# Editing a minibinder against a bacterial hydrolase

The target was 3-hydroxyisobutyryl-CoA hydrolase from Polynucleobacter, and the binder was an 86-residue miniprotein. The site lay along a target helix and the strand near the end of the chain shown. All structures and outcomes here came from computation, not from experiment.

Target: MSDEILFEKKSGLGLITLNRPKALNALNYSMIKLLHQTLKIWADDSEVLAVLIQGEGEKAFCAGGDIRSIYESITSGGDEHAHFFRDEYALNEYIYTYPKPYIALMNGYVMGGGMGISQGAGFRVATERSKISMPEVVIGYFPDVGASHFLSKCPGSIGEYLALTGVTLDAEDAFYANLVDWILPAEKIGNFIEQLQNLQGDISASSQVVDILHSLGGRNTPINAALAEKHPLIDSIFSLPRVEQVIAKLEQVAPNGPAWLAETTELMKKRSPIAMVGALETIHRGKHLSISECFGMELALSARWIEVGDFVEGIRALIIDKDNSPQWAYTLPELNEQKVQSLFPLLSKY

Starting binder: SKEELKKELLKIAEELLDFAVSYPQVKKVILFYPPVPAGSPPKGEIIIFIHKKNGERIKIEGTIQFDEDVEENIEKIKEEIKKKLS

Structure prediction before any mutation:
């Protein structure tokens, strides 16, 4: 029952292992609740000096959430999906304010909900095996779990690019995008965990983690990111205020540009228009909101996407029926400015 | 009906927004509401962020239970706003 997530206290280290390797360590509701509960207990436990979270196996840290259960909850008229999102976002937000070093060992796939439990970490540690993405638009959703905050903090328009395309980054590109803090050789993970069991309580735990990472060949400085070469084109295209303009610009420049532009154009033409419009607006609004306000917006939007979005259809076509032929509810021209504003369930006043 | 609950929730959200912004120390209010009440019985979960002129930010969460006396739910949220602003 509780073997899907493991908790161990090892000589000052609170060690968390996501233990669903055949499911790429996808988060279910029980795991979210247990993780949040344990983090609260360990926050007040004088024997815990630092917390590390990892995924079992070599394929994935965490490749998202329990999408099938969410679909079944929605289509049966239940409310379990609302509890899932509410409690997941509460956990994601709590991680940002965790009072001790929280180390996310982002080895292998880190996707969706896996980004949610890593991005608030004081130490976001990738390896050469890291495969990092926010692919929610692929299934007709929006990048959530804090993405309105952490994608809005990417350099220039990289966050918009990632949100609209769902592309996967390696560790160097994720570092460049401000989505990881450290790159550690995967072969050093065992030594890293071992040395974290020797933290001294009378010295800053964070400074000791830094020293250990450096001693094991960890890097916290940029090296060579392919994304850096793409950045000027990404800014010129993905800084445009509307998805229609982004696609039109891609169509204009792709024939005489690098091949990734044509590939990006074809990917975006297959995405849900309402998901892309929502994803872009979510990033834009997140630039002007606190982290707590971002989670409030995302929670309210999660209910909206179930009502009027393409989330159920995206899951049906790609996960349940696997016909890969989603019938999206809107075309881009139907999503004018008034319609876009009506998607966001918020009010403000001076 | 679903449409009636949407209209009622929006009306409540606007009332709470106006109440919070009426305080002289408040610079801005941001209020999030679900478009359709969820659950059985129906509930509207409202999140209010108040930006004070001194730079402080306050978060208030409240629930409107549509199978209860909605006015009591509204008054509880208003009392929390008043408490946090006093």
């Amino acid at each position: 029952m509780s073997d899907e997530i493991l908790f161990e206290k090892k000589s000052g280290l609170g060690l968390i292992t996501l233990n669903r390797p055949k499911a790429l360590n996808a988060l279910n509701y029980s795991m979210i609740k247990l993780l949040h509960q344990t983090l609260k207990i360990w926050a007040d436990d004088s024997e815990v000096l630092a917390v590390l979270i990892q995924g079992e196996g070599e394929k994935a840290f965490c490749a998202g959430g329990d999408i099938r259960s969410i679909y079944e909850s929605i289509t049966s008229g239940g409310d379990e999906h609302a509890h899932f999102f509410r409690d997941e976002y509460a956990l994601n937000e709590y991680i940002y304010t965790y009072p001790k070093p929280y180390i996310a060992l982002m080895n292998g796939y880190v996707m969706g909900g896996g980004m949610g439990i890593s991005q608030g970490a004081g130490f976001r540690v990738a390896t050469e095996r890291s495969k990092i993405s926010m692919p929610e638009v692929v299934i007709g959703y929006f990048p959530d779990v804090g993405a309105s905050h952490f994608l809005s903090k990417c350099p220039g328009s990289i966050g918009e690019y990632l949100a609209l395309t769902g592309v996967t980054l390696d560790a160097e590109d994720a570092f460049y995008a401000n989505l990881v803090d450290w790159i550690l050789p995967a072969e050093k993970i065992g030594n890293f965990i071992e040395q974290l069991q020797n933290l001294q309580g009378d010295i800053s735990a964070s400074s000791q983690v830094v020293d250990i990472l450096h001693s094991l060949g960890g890097r916290n400085t940029p090296i060579n990111a392919a994304l850096a070469e793409k950045h000027p084109l990404i800014d010129s295209i993905f800084s445009l205020p509307r998805v229609e303009q982004v696609i039109a610009k891609l169509e204009q420049v792709a024939p005489n540009g690098p091949a990734w532009l044509a590939e990006t154009t074809e990917l975006m033409k297959k995405r849900s228009p309402i998901a892309m419009v929502g994803a872009l607006e979510t990033i834009h609004r997140g630039k002007h909101l606190s982290i707590s306000e971002c989670f409030g917006m995302e929670l309210a939007l999660s209910a909206r996407w179930i009502e009027v979005g393409d989330f159920v259809e995206g899951i049906r076509a790609l996960i349940i029926d696997k016909d890969n032929s989603p019938q999206w509810a809107y075309t881009l021209p139907e999503l004018n400015e008034q319609k876009v504003q009506s998607l966001f369930p918020l009010l403000s006043k001076y | 009906s679903k449409e009636e609950l949407k209209k009622e929730l929006l009306k409540i959200a606007e009332e709470l927004l106006d109440f919070a912004v009426s305080y002289p120390q408040v610079k801005k209010v941001i209020l999030f509401y679900p478009p359709v009440p969820a659950g059985s019985p129906p509930k509207g979960e409202i999140i209010i962020f108040i930006h004070k002129k001194n730079g402080e930010r306050i978060k208030i969460e409240g629930t409107i239970q549509f199978d209860e006396d909605v006015e009591e739910n509204i008054e509880k949220i208003k009392e929390e706003i008043k408490k946090k602003l006093s």

Initially, binder Val29, Leu31 and Tyr33 formed backbone hydrogen bonds with target Lys349, Leu347 and Pro345, pairing strand with strand. The binder's first helix lay alongside, while its sheet faced the target helix around Glu293. Each candidate was built from and compared with the parent, the best design so far.

## 1. A13V and V29I

Binder Ala13 grazed target Leu347, and binder Val29 shared a backbone hydrogen bond with target Lys349. The predicted outcome was a large loss of affinity, and the parent stayed.

No reliable pose emerged. Both edits added bulk and may have crowded the strand pairing, but neither was tested alone.

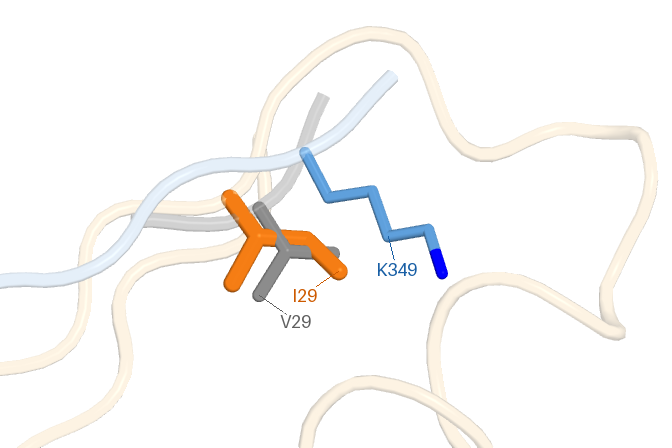
V29I near target Lys349, overlaid on the parent's pose, with the old side chain gray, the new one orange and target residues blue. Each close-up shows one of several predicted models, with close polar atoms joined by dashes; the discussion ignores those that don't recur across predictions.

## 2. K27E

Binder Lys27 lightly touched target Tyr350. This variant was predicted to bind better and became the parent.

Glu27 only brushed target Lys349 and Tyr350. Elsewhere, packing shifted along the target strand, and binder Lys6 eased away from the like-charged target Arg304. An acid may suit the neighborhood of Lys349, although no new salt bridge supported that explanation.

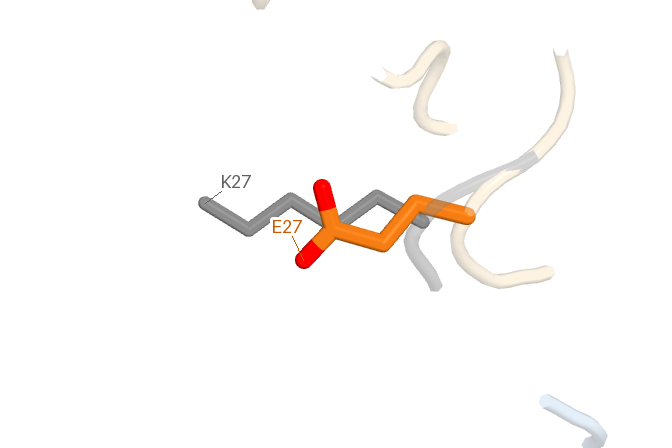
K27E, with no target residue near enough to be drawn.

## 3. F32E

Binder Phe32 rested against target Leu289, Glu293, Gly296, Met297 and Leu346. Modelled binding fell steeply, so the edit was dropped.

The candidate could not be placed with confidence. Glutamate probably failed to replace the ring's nonpolar packing, while bringing a negative charge near target Glu293.

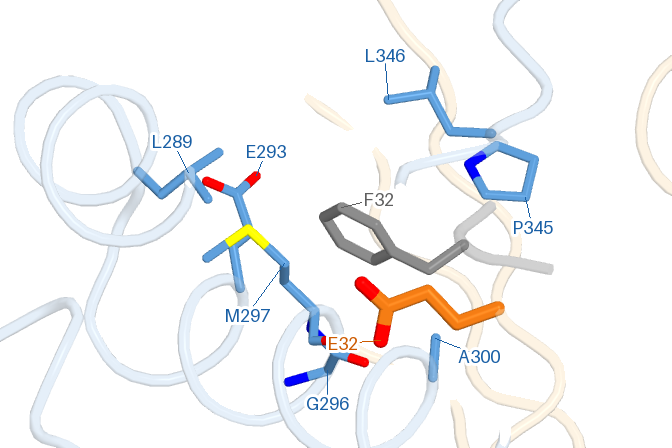
F32E overlaid on the parent's pose, near target Glu293, Gly296, Met297 and Leu346.

## 4. P34F

Binder Pro34 had no consistent contact with the target. The edit seemed to help predicted binding and was kept.

Phe34 lay against target Leu299, Ala300 and Ala303, and binder Lys28 gained a hydrogen bond to target Tyr350. Alanines leave a shallow, nonpolar surface on a helix, and covering it with a ring plausibly supplied the gain.

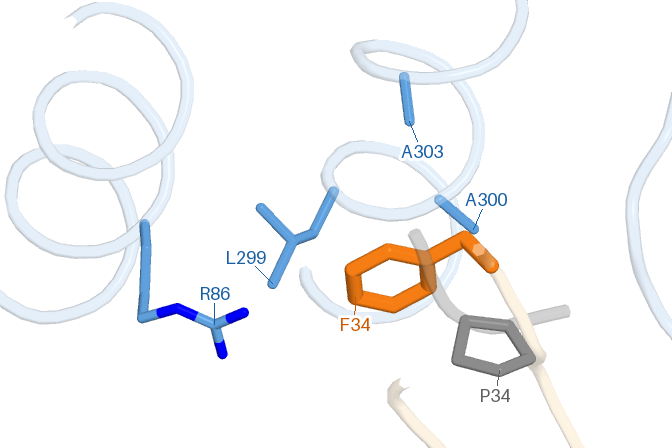
P34F with target Arg86, Leu299, Ala300 and Ala303.

## 5. F32R and Y33P

Binder Phe32 contacted target Glu293, Gly296, Met297 and Leu346. Binder Tyr33 lay along target Pro345, Leu346 and Leu347, hydrogen-bonding to the Pro345 backbone. The candidate was predicted to be a much worse binder and was discarded.

It had no dependable pose. Arginine would put charge on a largely nonpolar patch, and proline lacks the amide hydrogen used in strand pairing. Either could have been responsible.

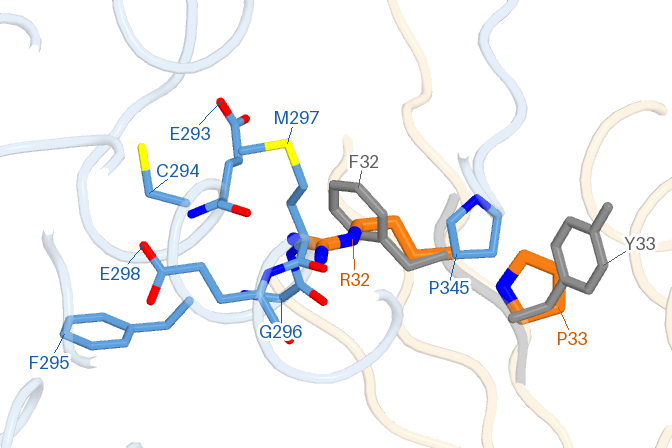
F32R and Y33P overlaid on the parent's pose, near target Glu293, Gly296, Met297 and Pro345.

## 6. K6E and P35V

Binder Lys6 formed a salt bridge with target Glu307 but again sat near target Arg304. Binder Pro35 skimmed target Ala303. The prediction was a gain of affinity, and both edits were carried forward.

Glu6 formed a salt bridge with Arg304, Val35 still just reached Ala303, and binder Pro37 now met target Asp79. Turning repulsion into attraction was the likeliest reason, though the valine may also have contributed.

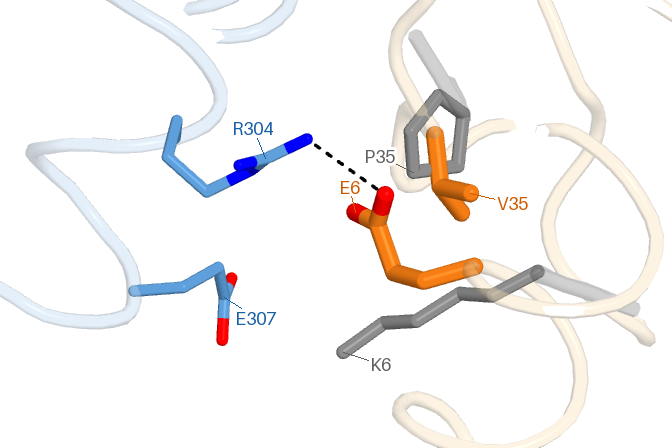
K6E and P35V with target Arg304 and Glu307.

## 7. E6W and Y33W

Binder Glu6 paired with target Arg304, and binder Tyr33 followed the target from Pro345 to Leu347. This variant was expected to bind far worse, and the parent stood.

Trp33 kept the tyrosine's contacts, while Trp6 leaned on Arg304 and Pro345 with no salt bridge. Binder Lys2 also lost its bridge to target Glu307, and binder Pro37 left target Asp79. Lost charge pairing was a plausible cause, as was crowding by the larger rings.

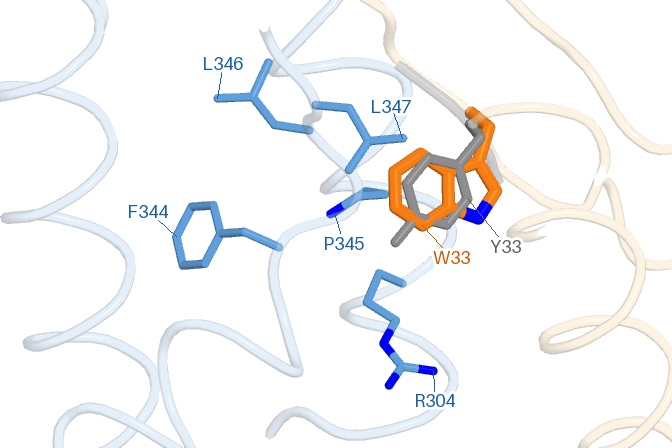
Y33W with target Arg304, Phe344, Pro345, Leu346 and Leu347.

## 8. V36E and P37Y

Binder Val36 made no lasting contact, and binder Pro37 sat against target Asp79. Computed binding moved upward, making this candidate the parent.

Glu36 grazed target Ala82 and Ala303, Tyr37 rested on target Glu307, and binder Ala38 took over the Asp79 contact. The loop may have fitted better by reaching both regions, but neither edit could be credited alone.

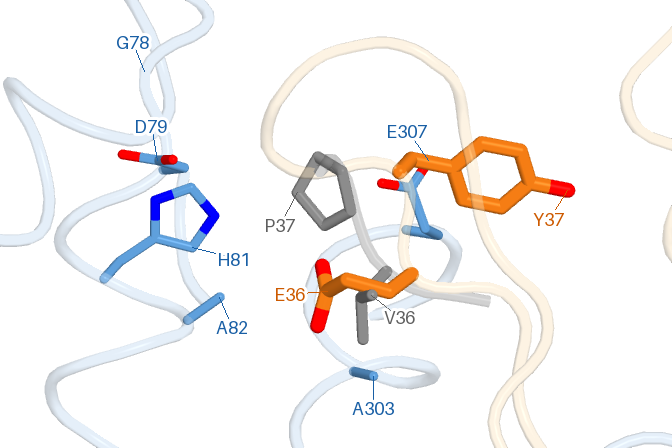
V36E and P37Y with target Asp79, Ala82, Ala303 and Glu307.

## 9. V29Q and A38Y

Binder Val29 paired with the backbone of target Lys349, and binder Ala38 touched target Asp79. Together the edits appeared to hurt predicted binding badly, and neither was kept.

The pose became uncertain. Glutamine favors strands less than valine does, and tyrosine may have been too large for the loop's position. The effects could not be separated.

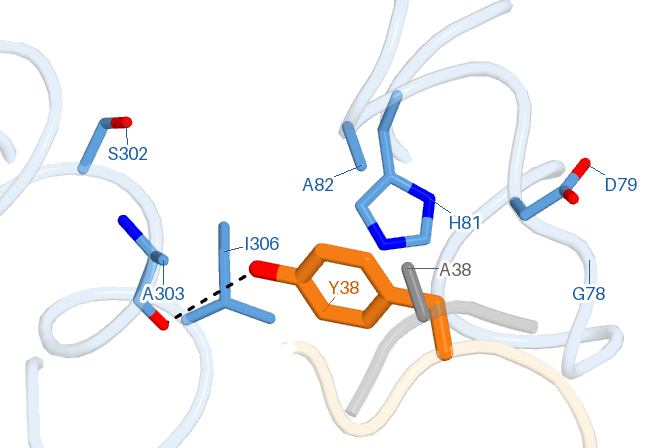
A38Y with target Gly78, Asp79, His81 and Ala82.

## 10. L10Q and A38E

Binder Leu10 packed against target Leu347, and binder Ala38 against target Asp79. The prediction pointed to a worse binder, so the parent remained.

Gln10 made no stable contact, and binder Tyr33 lost target Leu346. Glu38 touched Asp79 and Ala82, while binder Glu36 gained a salt bridge to target Arg86. Lost nonpolar packing, or an acid placed beside Asp79, may have outweighed that bridge.

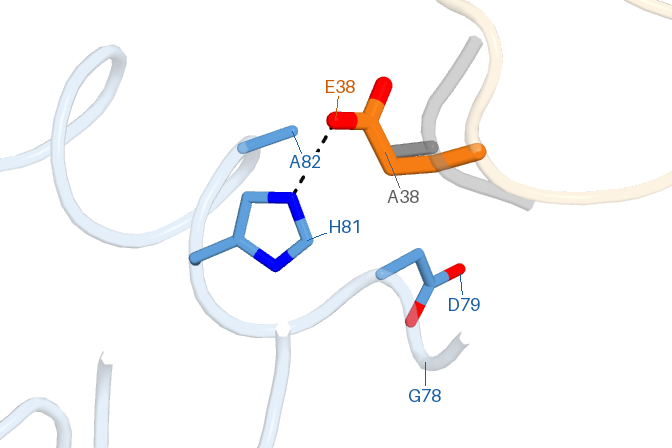
A38E with target Gly78, Asp79, His81 and Ala82.

## 11. F49L

Binder Phe49 covered target Ser292 and Glu293. The predicted result was a large loss of affinity, and the edit was rejected.

Leu49 reached only Glu293. Binder Phe32 traded Glu293 for target Ala300, and binder Ile47 and Lys59 picked up contacts with target Gly296 and Ser292, respectively. The broad ring had probably helped seat the sheet on the helix in a way these new contacts could not replace.

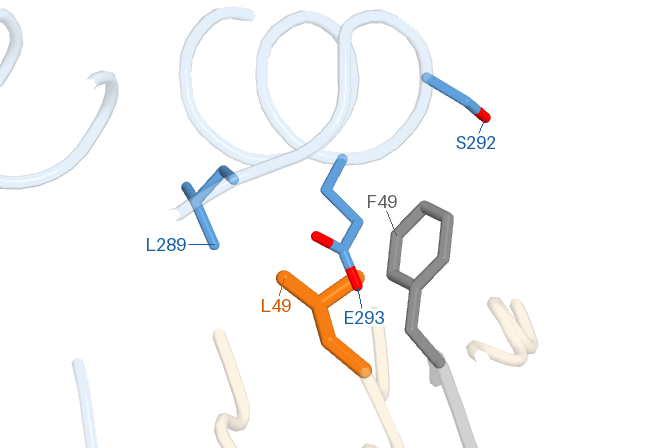
F49L with target Leu289, Ser292 and Glu293.

## 12. F32W

Binder Phe32 sat among target Glu293, Gly296, Met297 and Leu346. This variant was predicted to bind less well and was set aside.

Trp32 gained target Pro345 but lost Glu293, and binder Tyr33 slipped off Leu346. Tryptophan preserved a pose where the charged replacements had not, suggesting that this patch preferred a nonpolar ring, with phenylalanine the better size.

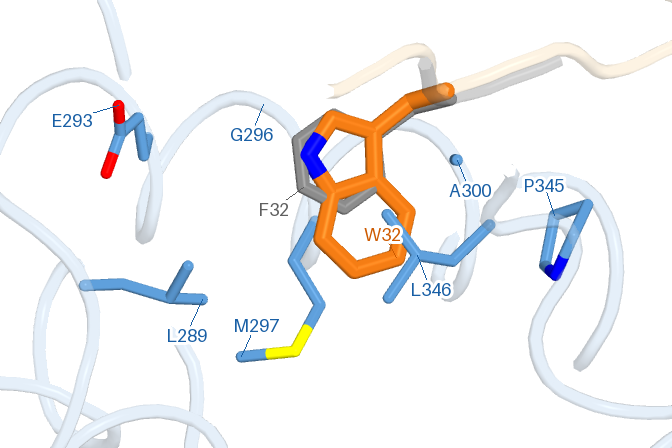
F32W with target Glu293, Gly296, Met297, Pro345 and Leu346.

## 13. D18E

Binder Asp18 formed a salt bridge with target Lys349. Modelled binding stayed about level, and the parent was retained.

Glu18 kept the bridge and added packing against the lysine. The charge apparently mattered more than the side chain's length.

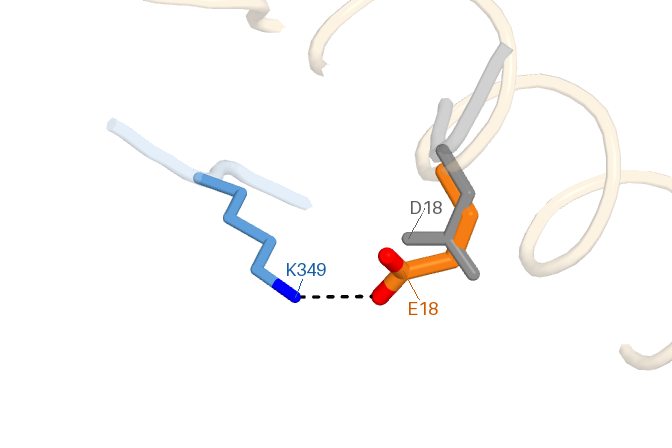
D18E with target Lys349.

## 14. V29Y and R57I

Binder Val29 hydrogen-bonded to the backbone of target Lys349, and binder Arg57 formed a salt bridge with target Glu293. The edits seemed to do major harm to predicted binding and were not adopted.

Tyr29 kept the backbone bond and pressed on target Ser348 and Lys349, while binder Leu17 lost both and binder Asp18 lost its bridge. Ile57 made no persistent contact. The tyrosine may have displaced the binder's helix, but losing the Glu293 bridge could also explain the result.

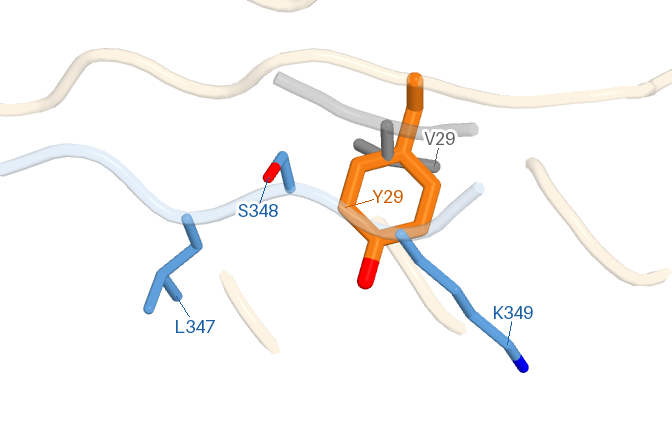
V29Y with target Leu347, Ser348 and Lys349.

## The best design

Candidate 8 was the best overall, carrying K6E, K27E, P34F, P35V, V36E and P37Y. Its interface was confidently modelled, and it was predicted to bind far better than the starting design.

Final binder: SKEELEKELLKIAEELLDFAVSYPQVEKVILFYFVEYAGSPPKGEIIIFIHKKNGERIKIEGTIQFDEDVEENIEKIKEEIKKKLS

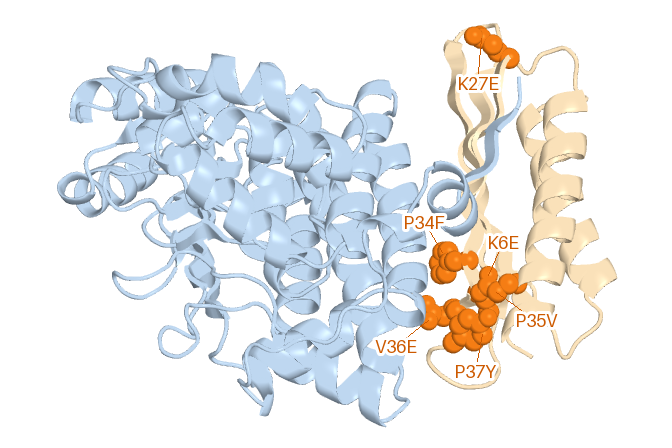
The whole final complex, with the target pale blue, the binder pale orange and side chains that differ from the start as orange spheres.

## What this target wanted

The predictions favored intact strand pairing through binder Val29, Leu31 and Tyr33, flanked by nonpolar Leu10, Leu17 and Val21. Against the target helix, they favored phenylalanine at binder positions 32, 34 and 49, with the clearest support from single edits.

Complementary charges surrounded this core. Binder Glu6 met target Arg304, Lys2 met Glu307, Glu45 met Arg86, Arg57 met Glu293, and either acid at position 18 met Lys349. Glutamate was also preferred to lysine at binder position 27, and the best loop combined Tyr37 with a small Ala38.

The predictions argued against charge or extra bulk at binder position 32 and against leucine at 49. Proline at 33, tryptophans at 6 and 33, glutamine at 10, and replacements of Ala13, Val29, Ala38 or Arg57 also looked risky, although those were only tested in pairs.